User: The target is rat glutaredoxin-1.

Target sequence: AQEFVNCKIQSGKVVVFIKPTCPYCRKTQEILSQLPFKRGLLEFVDITATNNTNAIQDYLQQLTGARTVPRVFIGKDCIGGCSDLLSMQQNGELTARLKQIGALQL

Starting nanobody sequence: EVQLVESGGGLVQPGRSLTLSCAASGSIVSLYAMGWYRQAPGKQRELVAAIFDTTITYADSVKGRFTISRDNAKNSIYLQMNSLRPEDTALYYCARYEEDYNEPGYWGQGTQVTVSS

Modelled complex:
Amino acid sequence: AQEFVNCKIQSGKVVVFIKPTCPYCRKTQEILSQLPFKRGLLEFVDITATNNTNAIQDYLQQLTGARTVPRVFIGKDCIGGCSDLLSMQQNGELTARLKQIGALQL
Amino acid sequence: EVQLVESGGGLVQPGRSLTLSCAASGSIVSLYAMGWYRQAPGKQRELVAAIFDTTITYADSVKGRFTISRDNAKNSIYLQMNSLRPEDTALYYCARYEEDYNEPGYWGQGTQVTVSS
């Protein structure tokens, strides 16, 4: 689980750990997919695609302080879940932060 | 106290339609993710449809046949079920998610839908 999570998180990339059936995960996907990310710099990781879902969530709890999905990483920094992403979108910080790390097309 | 009350279940013939309703009290449905789950005898409870804001999710088995909707004025969600099949027979539950939590925290008592010739 630890290796699985750690290999996904990268500087300059947005990675979101999700469950496909979670409505908050779906909302997160909609918000981020509307942005003009550079190729390969936005990834959604379905944690139910393996047999290790609980172990992955336990490691996310250890790593970020919460085991719930969505878990949103901008670079190596976890910004939280869907409500945190929505807050950043509403105050303009999301686009600014993504431009700062070079994740968006001009 | 959050209460979710389902209604609209019944016995219907295959190919017919049915509308389920869920009235909520003690919580504003538009502020949370809401969903319909179902449980057939001997099976685990499974997601049928969920709604949050304008975002909707359907189980593959019901996509194209079922429609979830929300009426904020009535503080209610609905499940329009068209082209019903015997395998849709189940106890249907209304559910409310906690903020940012990936599983529901509140459940109704359920309404039975039976599809049989």
């Amino acid at each position: 689980a630890q290796e699985f999570v750690n290999c996904k998180i990268q500087s300059g990339k947005v990675v979101v750990f999700i469950k496909p059936t979670c409505p908050y995960c779906r909302k997160t996907q909609e918000i981020l997919s509307q942005l003009p990310f550079k190729r390969g710099l936005l990834e959604f990781v379905d944690i139910t695609a393996t047999n290790n879902t609980n172990a992955i969530q336990d490691y996310l709890q250890q790593l970020t302080g919460a085991r719930t999905v969505p878990r949103v990483f901008i670079g190596k920094d976890c910004i939280g879940g869907c409500s945190d992403l929505l807050s950043m979108q509403q105050n303009g910080e999301l686009t600014a932060r993504l431009k700062q790390i070079g994740a968006l097309q001009l | 106290e959050v209460q979710l009350v389902e209604s609209g279940g019944g016995l219907v013939q295959p190919g017919r339609s049915l509308t389920l309703s869920c009235a909520a009290s003690g919580s504003i449905v538009s502020l949370y993710a809401m969903g319909w789950y179902r449980q057939a005898p001997g099976k685990q409870r499974e997601l049928v449809a969920a709604i949050f804001d304008t975002t909707i999710t359907y189980a593959d088995s019901v996509k194209g046949r079922f429609t979830i909707s929300r009426d904020n004025a009535k503080n209610s969600i609905y499940l329009q079920m068209n082209s019903l099949r015997p395998e849709d027979t189940a106890l249907y539950y209304c559910a409310r998610y906690e903020e940012d939590y990936n599983e529901p925290g509140y459940w109704g008592q359920g309404t039975q839908v039976t599809v049989s010739s």

Model: Every structure and change in binding described here is a computational prediction, not an experimental observation.

User: In the first round, what does A33M do in the nanobody's CDR1?

Model: It is predicted to be tolerated, with binding about the same, so the parent sequence stays as it is. Like alanine, methionine rests against target P23 and Y24 and forms a backbone hydrogen bond to Y24. The nanobody shifts, gaining contacts through its L31 and Y32 while losing some through L47, A50 and T55, and these may roughly cancel.

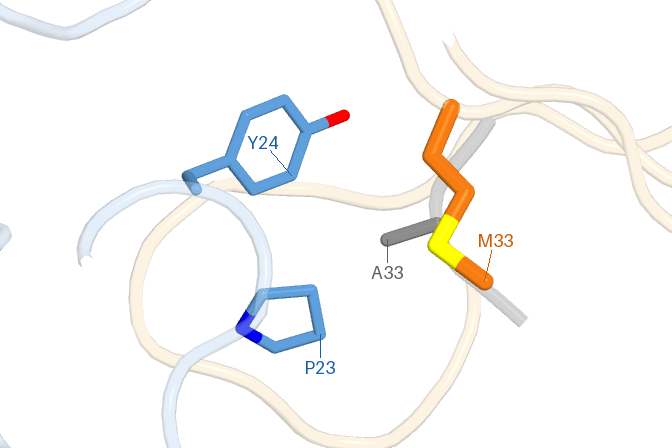
A33M beside target P23 and Y24, with the old side chain gray, the new one orange and target residues blue. Only one of the repeated predictions is pictured each time, with dashes for its possible hydrogen bonds; the text goes by what most predictions agree on, which may be fewer bonds.

User: What about T57N in CDR2?

Model: Computed binding is essentially unchanged, and the change is not kept. Threonine only grazes target P20 and R26, whereas asparagine lies against R26. That closer contact appears to add little.

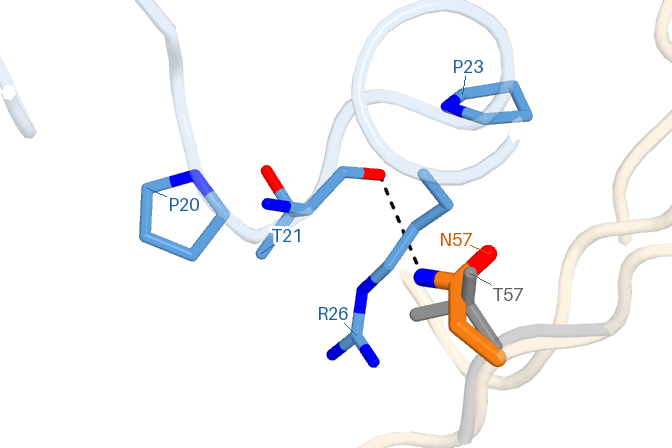
T57N with target P20, T21, P23 and R26.

User: How do D53Q and T55Q fare together in CDR2?

Model: The pair is predicted to impair binding and is dropped. In the parent sequence, D53 forms a salt bridge with target K27, while T55 touches target R26, K27 and E30 and hydrogen-bonds to E30. The variant cannot be placed reliably on the target, so its contacts are unknown. Losing the negative charge beside K27 is a plausible cost, but neither change is tested alone.

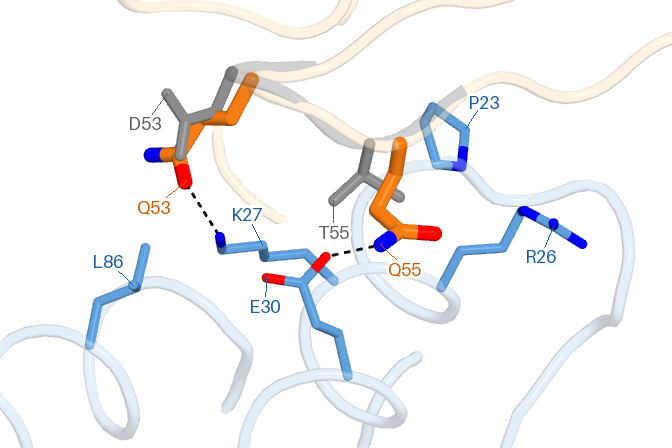
D53Q and T55Q near target R26, K27 and E30.

User: What happens with N102S in CDR3?

Model: The modelled interaction gets stronger, and this becomes the parent sequence. Asparagine sits against target K19, C22 and V69. Serine keeps the C22 contact and makes a hydrogen bond to K19, which suggests that a short side chain with a hydroxyl fits this spot more comfortably than the longer amide.

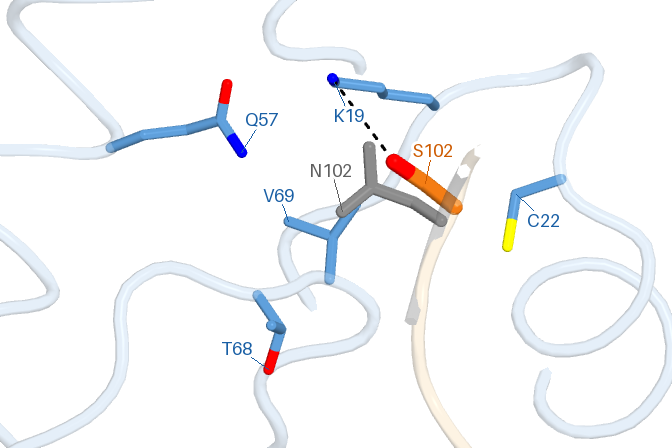
N102S among target K19, C22 and V69.

User: And A33M, now that the nanobody has S102?

Model: This time computed binding goes down, so alanine stays. Residue 33 keeps its contacts with target P23 and Y24, but the nanobody moves. Its Y32 and E99 gain interactions with target S83, while its L47, A50 and F52 lose touch with target T21, P23 and L86, respectively. The effect of methionine seems to depend on how the rest of the binder settles around it.

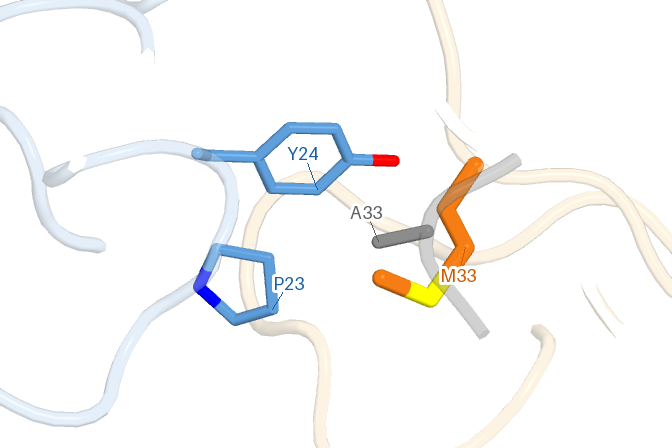
A33M next to target P23 and Y24.

User: What does T55D do in CDR2?

Model: It is predicted to be damaging and is not retained. Aspartate gains a salt bridge with target K27 but gives up threonine's contact with target R26 and its hydrogen bond to target E30. It also brings a negative charge close to E30, and that repulsion, together with the lost bond, may outweigh the new attraction.

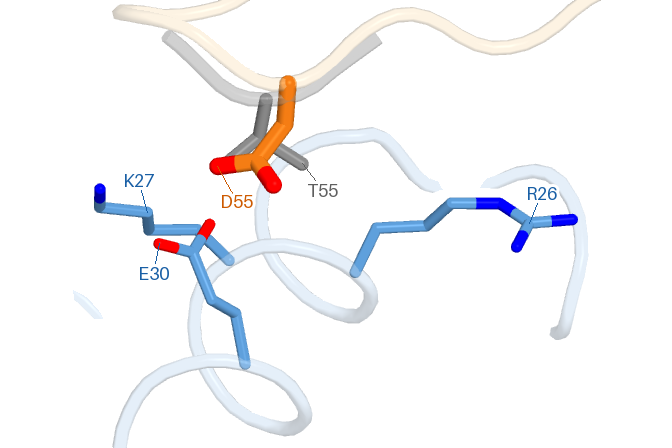
T55D with target R26, K27 and E30.

User: How about Y97W with Y101S, both in CDR3?

Model: This design is predicted to bind better, and both changes join the parent sequence. Tryptophan lies against target P23 and Y24, as tyrosine does. Serine at 101 gives up the contact with target T68 and only brushes the surface, while binder S102 trades target K19 and C22 for a hydrogen bond to the backbone of target V69. The larger ring at 97 or the reduced bulk at 101 could be responsible, and this round cannot separate them.

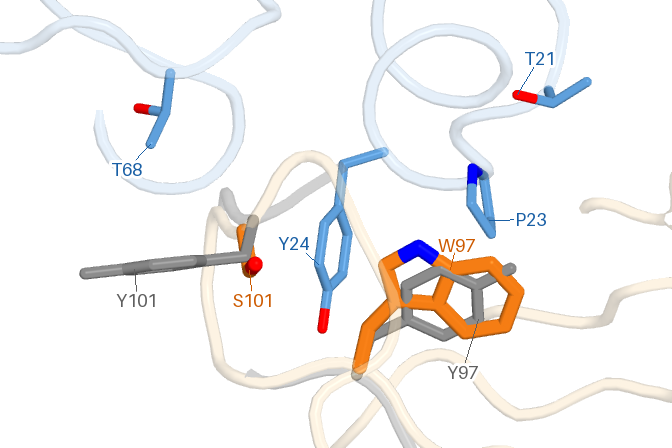
Y97W and Y101S with target P23, Y24 and T68.

User: What comes of combining F52L and T57N in CDR2?

Model: The modelled interaction gets weaker, so neither is kept. Leucine retains phenylalanine's contacts with target Y24 and K27 but exchanges target L86 for P23. N57 meets target R26, and binder E98 loses its backbone hydrogen bond to target Y24. T57N alone is neutral on the starting sequence, which casts some suspicion on F52L, although the background is now different.

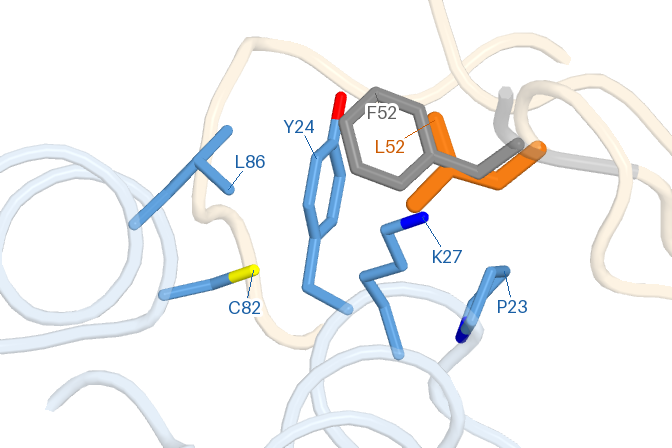
F52L among target P23, Y24, K27 and L86.

User: What about S102L in CDR3?

Model: Computed binding goes down sharply, and serine stays. Leucine touches target K19 and V69 but has no hydroxyl, and the hydrogen bond to the V69 backbone disappears. Binder E103 also loses a salt bridge with K19. A bulky nonpolar side chain probably disrupts this polar arrangement.

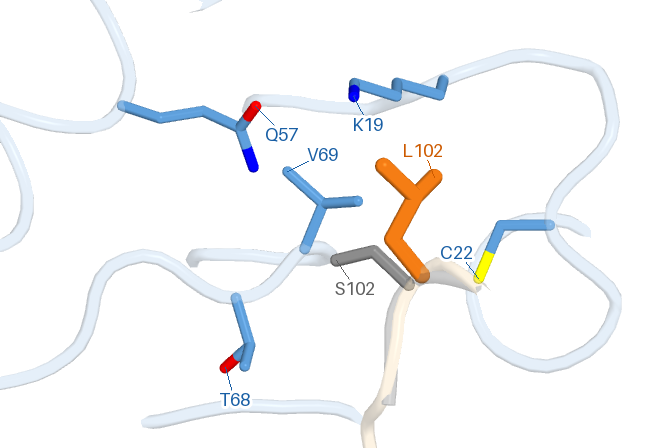
S102L near target K19, C22 and V69.

User: How does the nanobody respond to I56W in CDR2, with E98M and S101D in CDR3?

Model: It is predicted to bind worse, and the parent sequence stands. I56 only skims target R26, and tryptophan finds no lasting contact. M98 keeps the backbone hydrogen bond to target Y24, and D101 reaches target T68. Binder S102 switches from the backbone of target V69 back to K19 and C22. That switch may contribute, but no single change can be blamed.

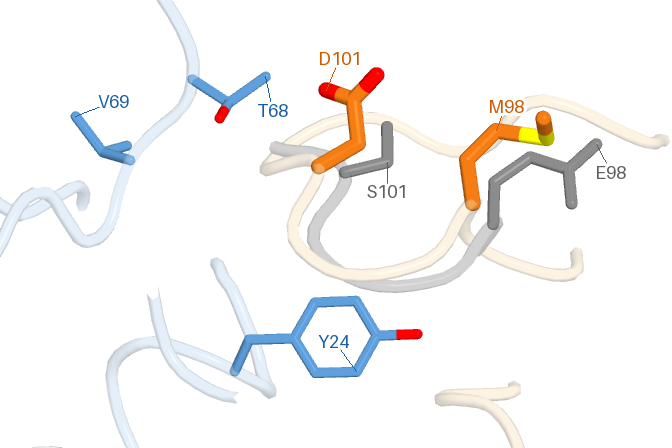
E98M and S101D with target Y24, T68 and V69.

User: What about A33M, F52L and E103T, one in each CDR?

Model: Computed binding goes up by a large margin, and all three enter the parent sequence. M33 keeps its contacts with target P23 and Y24, L52 exchanges target L86 for P23, and T103 gives up the salt bridge with target K19. The nanobody repositions, so that its S30 hydrogen-bonds to target Q90 and its L31 meets target S83, while its L47, A50 and T55 lose contacts.

A33M and F52L both appear in rejected designs, so the benefit probably comes from the combination and its new pose.

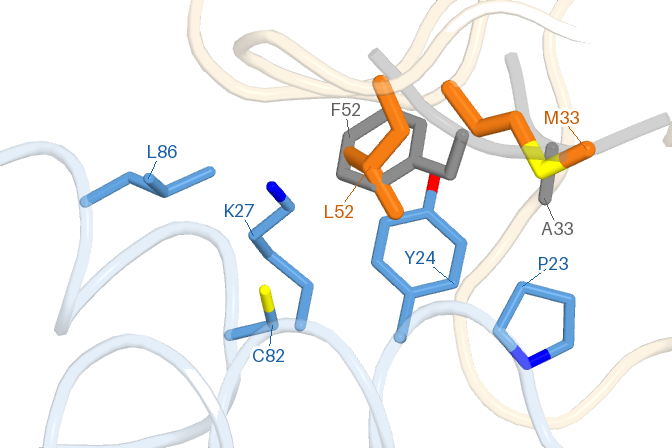
A33M and F52L with target P23, Y24, K27 and L86.

User: What do S30E and Y32N in CDR1 do alongside T55H in CDR2?

Model: They are predicted to be severely damaging and are discarded. In the parent sequence, S30 hydrogen-bonds to target Q90, Y32 leans on target S83, and T55 now hydrogen-bonds to target K27. No dependable pose emerges for the variant, so disruption of these contacts is only a possible explanation.

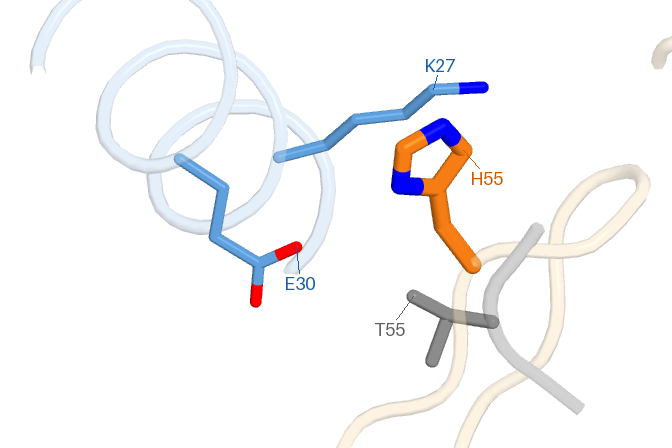
T55H beside target K27 and E30.

User: And L31Y with M33I in CDR1?

Model: The modelled interaction gets much weaker, and both are rejected. Tyrosine keeps leucine's contacts with target S83, L86 and S87 and adds a hydrogen bond to target Q90, while I33 still meets target P23 and Y24. Elsewhere, binder S30 loses its backbone bond to Q90, binder L52 leaves P23, and binder T54 loses its bond to target K27. The larger ring or the branched isoleucine may push neighbors out of place.

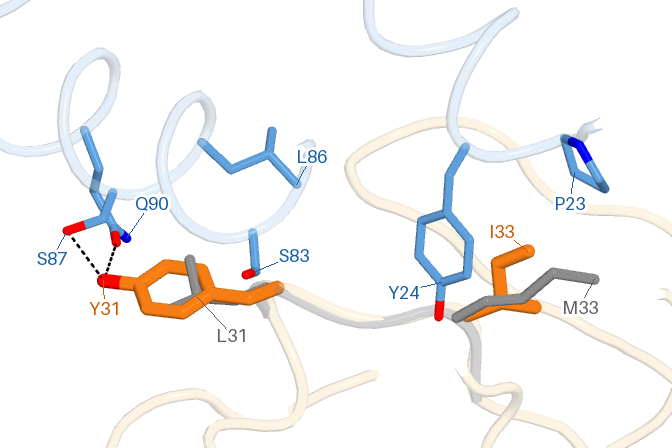
L31Y and M33I with target P23, Y24, S83, L86, S87 and Q90.

User: What happens with L31I and Y32N in CDR1, plus D100E in CDR3?

Model: This set is predicted to impair binding greatly and is not carried forward. I31 touches the same target residues as leucine, and E100 preserves aspartate's interactions, including a salt bridge with target K19. N32 largely loses tyrosine's contact with target S83, and binder L52 slips off target P23. These modest differences do not readily explain so large a drop.

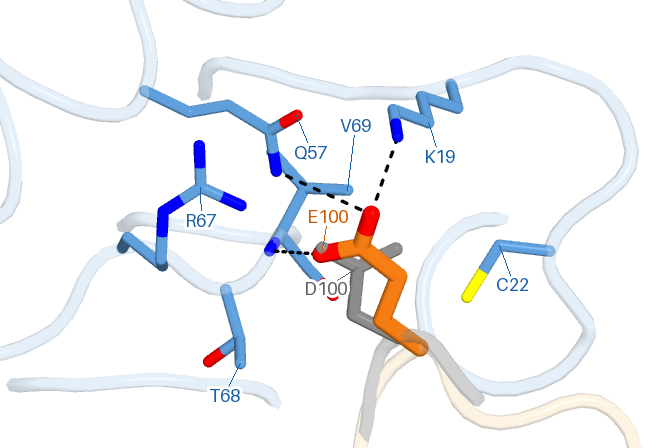
D100E among target K19, Q57, T68 and V69.

User: What does E99I do on its own in CDR3?

Model: The nanobody is predicted to bind far worse, so glutamate stays. E99 nestles against target Y24, G81 and C82, and hydrogen-bonds to the backbone of target C82 and S83 and to the S83 side chain. A carboxylate is well suited to the exposed backbone amides at the start of a helix. Isoleucine's side chain cannot accept such bonds, which likely explains the result, though the variant's placement is too uncertain to describe.

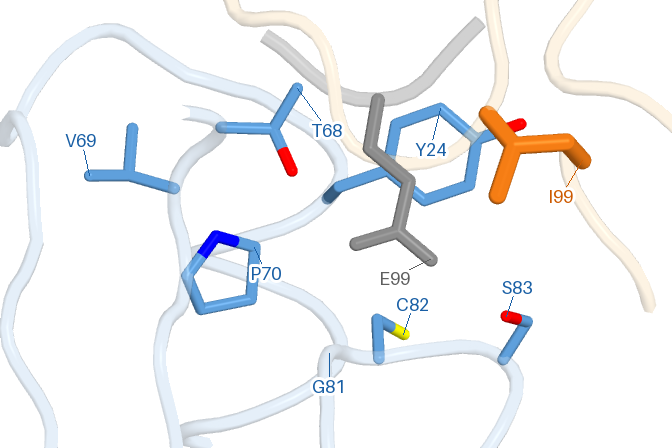
E99I with target Y24, G81, C82 and S83.

User: What if L52F in CDR2, with W97Y and S102N in CDR3, restores those starting residues?

Model: Computed binding goes down, leaving the parent sequence in place. F52 keeps target Y24 and K27 but lacks leucine's contact with target P23. Y97 retains the backbone bond to Y24 and also rests against it, and neither residue at 102 holds a stable contact. Binder M33 leaves P23, and binder S30 and T54 lose hydrogen bonds, so the cost may be spread across the interface.

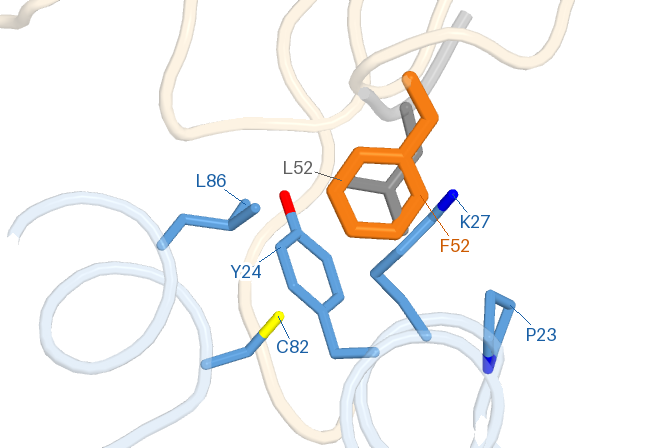
L52F near target P23, Y24 and K27.

User: How about S30G in CDR1?

Model: The modelled interaction gets far weaker, and serine is retained. S30 hydrogen-bonds to target Q90 through both backbone and side chain, whereas glycine makes only glancing contact with target L86 and Q90. Removing the hydroxyl, and perhaps loosening the loop, appears to release an important anchor.

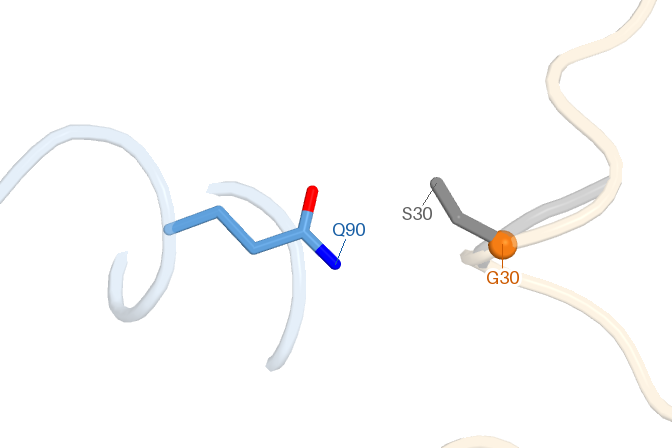
S30G beside target Q90.

User: What about M33F in CDR1 with W97I in CDR3?

Model: Together they are predicted to be damaging, and neither is adopted. Both positions keep their backbone bonds to target Y24, and F33 also reaches target K27. Binder L52, T55 and E99 gain contacts, but binder S30 loses its bonds to target Q90 and binder Y32 leaves target S83. The gains apparently fail to make up for the losses in CDR1.

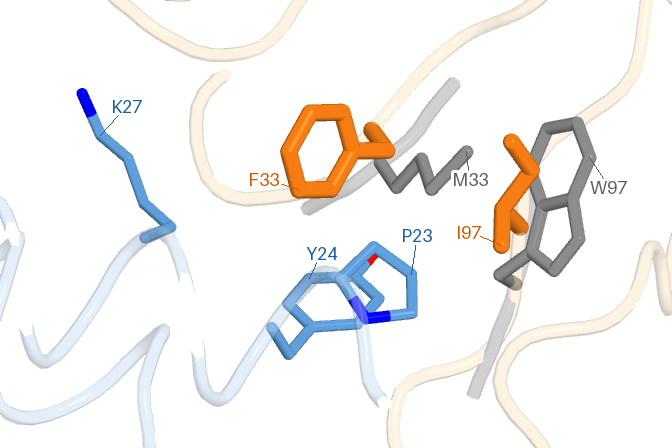
M33F and W97I with target P23, Y24 and K27.

User: And T54G in CDR2, with W97I and D100S in CDR3?

Model: This variant is predicted to bind worse and is set aside. G54 loses threonine's hydrogen bond to target K27, while I97 keeps the backbone bond to target Y24. D100 forms a salt bridge with target K19 and hydrogen-bonds to target Q57 and the V69 backbone, but serine merely grazes target T68. The lost polar interactions are a likely cause, though each change's share is unknown.

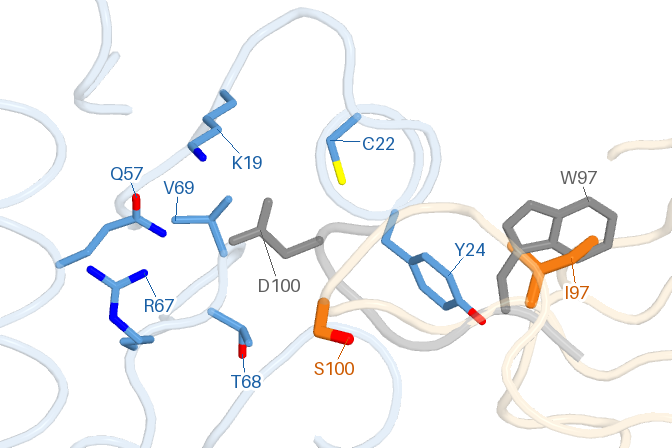
D100S and W97I with target K19, Y24, Q57, T68 and V69.

User: Which design comes out best overall?

Model: It is the parent sequence carrying A33M, F52L, Y97W, Y101S, N102S and E103T. It is predicted to bind far better than the starting nanobody, and its interface is modelled with confidence.

Final sequence: EVQLVESGGGLVQPGRSLTLSCAASGSIVSLYMMGWYRQAPGKQRELVAAILDTTITYADSVKGRFTISRDNAKNSIYLQMNSLRPEDTALYYCARWEEDSSTPGYWGQGTQVTVSS

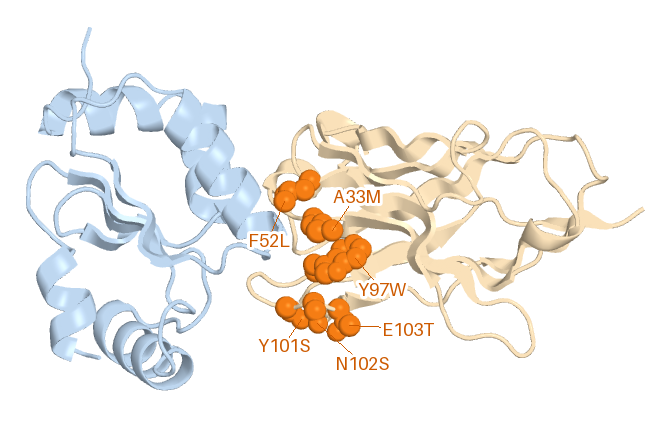
The whole final complex, with the target pale blue, the nanobody pale orange and side chains that differ from the start as orange spheres.

User: What does this target want from a binder?

Model: The predictions favor nonpolar contact with target P23 and Y24, supplied here by binder M33 and L52, with polar anchors around it. Those two residues appear in an improved design only together and alongside E103T, so they are best treated as part of a set.

Single changes give the clearest support to binder S30, whose hydroxyl meets target Q90, and binder E99, whose carboxylate meets target C82 and S83. Combined changes suggest keeping binder D100 as a short acid facing target K19, and binder L31 and Y32 as aliphatic and aromatic contacts along the helix bearing target S83. Around target K27, the favored arrangement is the binder's acidic D53 with small, neutral, polar T54 and T55.

The predictions argue against glycine at binder position 30 and a nonpolar residue at 99. In the earlier pose, they also disfavor leucine at binder position 102 and an acid at 55, next to target E30. An added local contact is a poor guide by itself, because computed binding often falls when established contacts elsewhere are lost in exchange.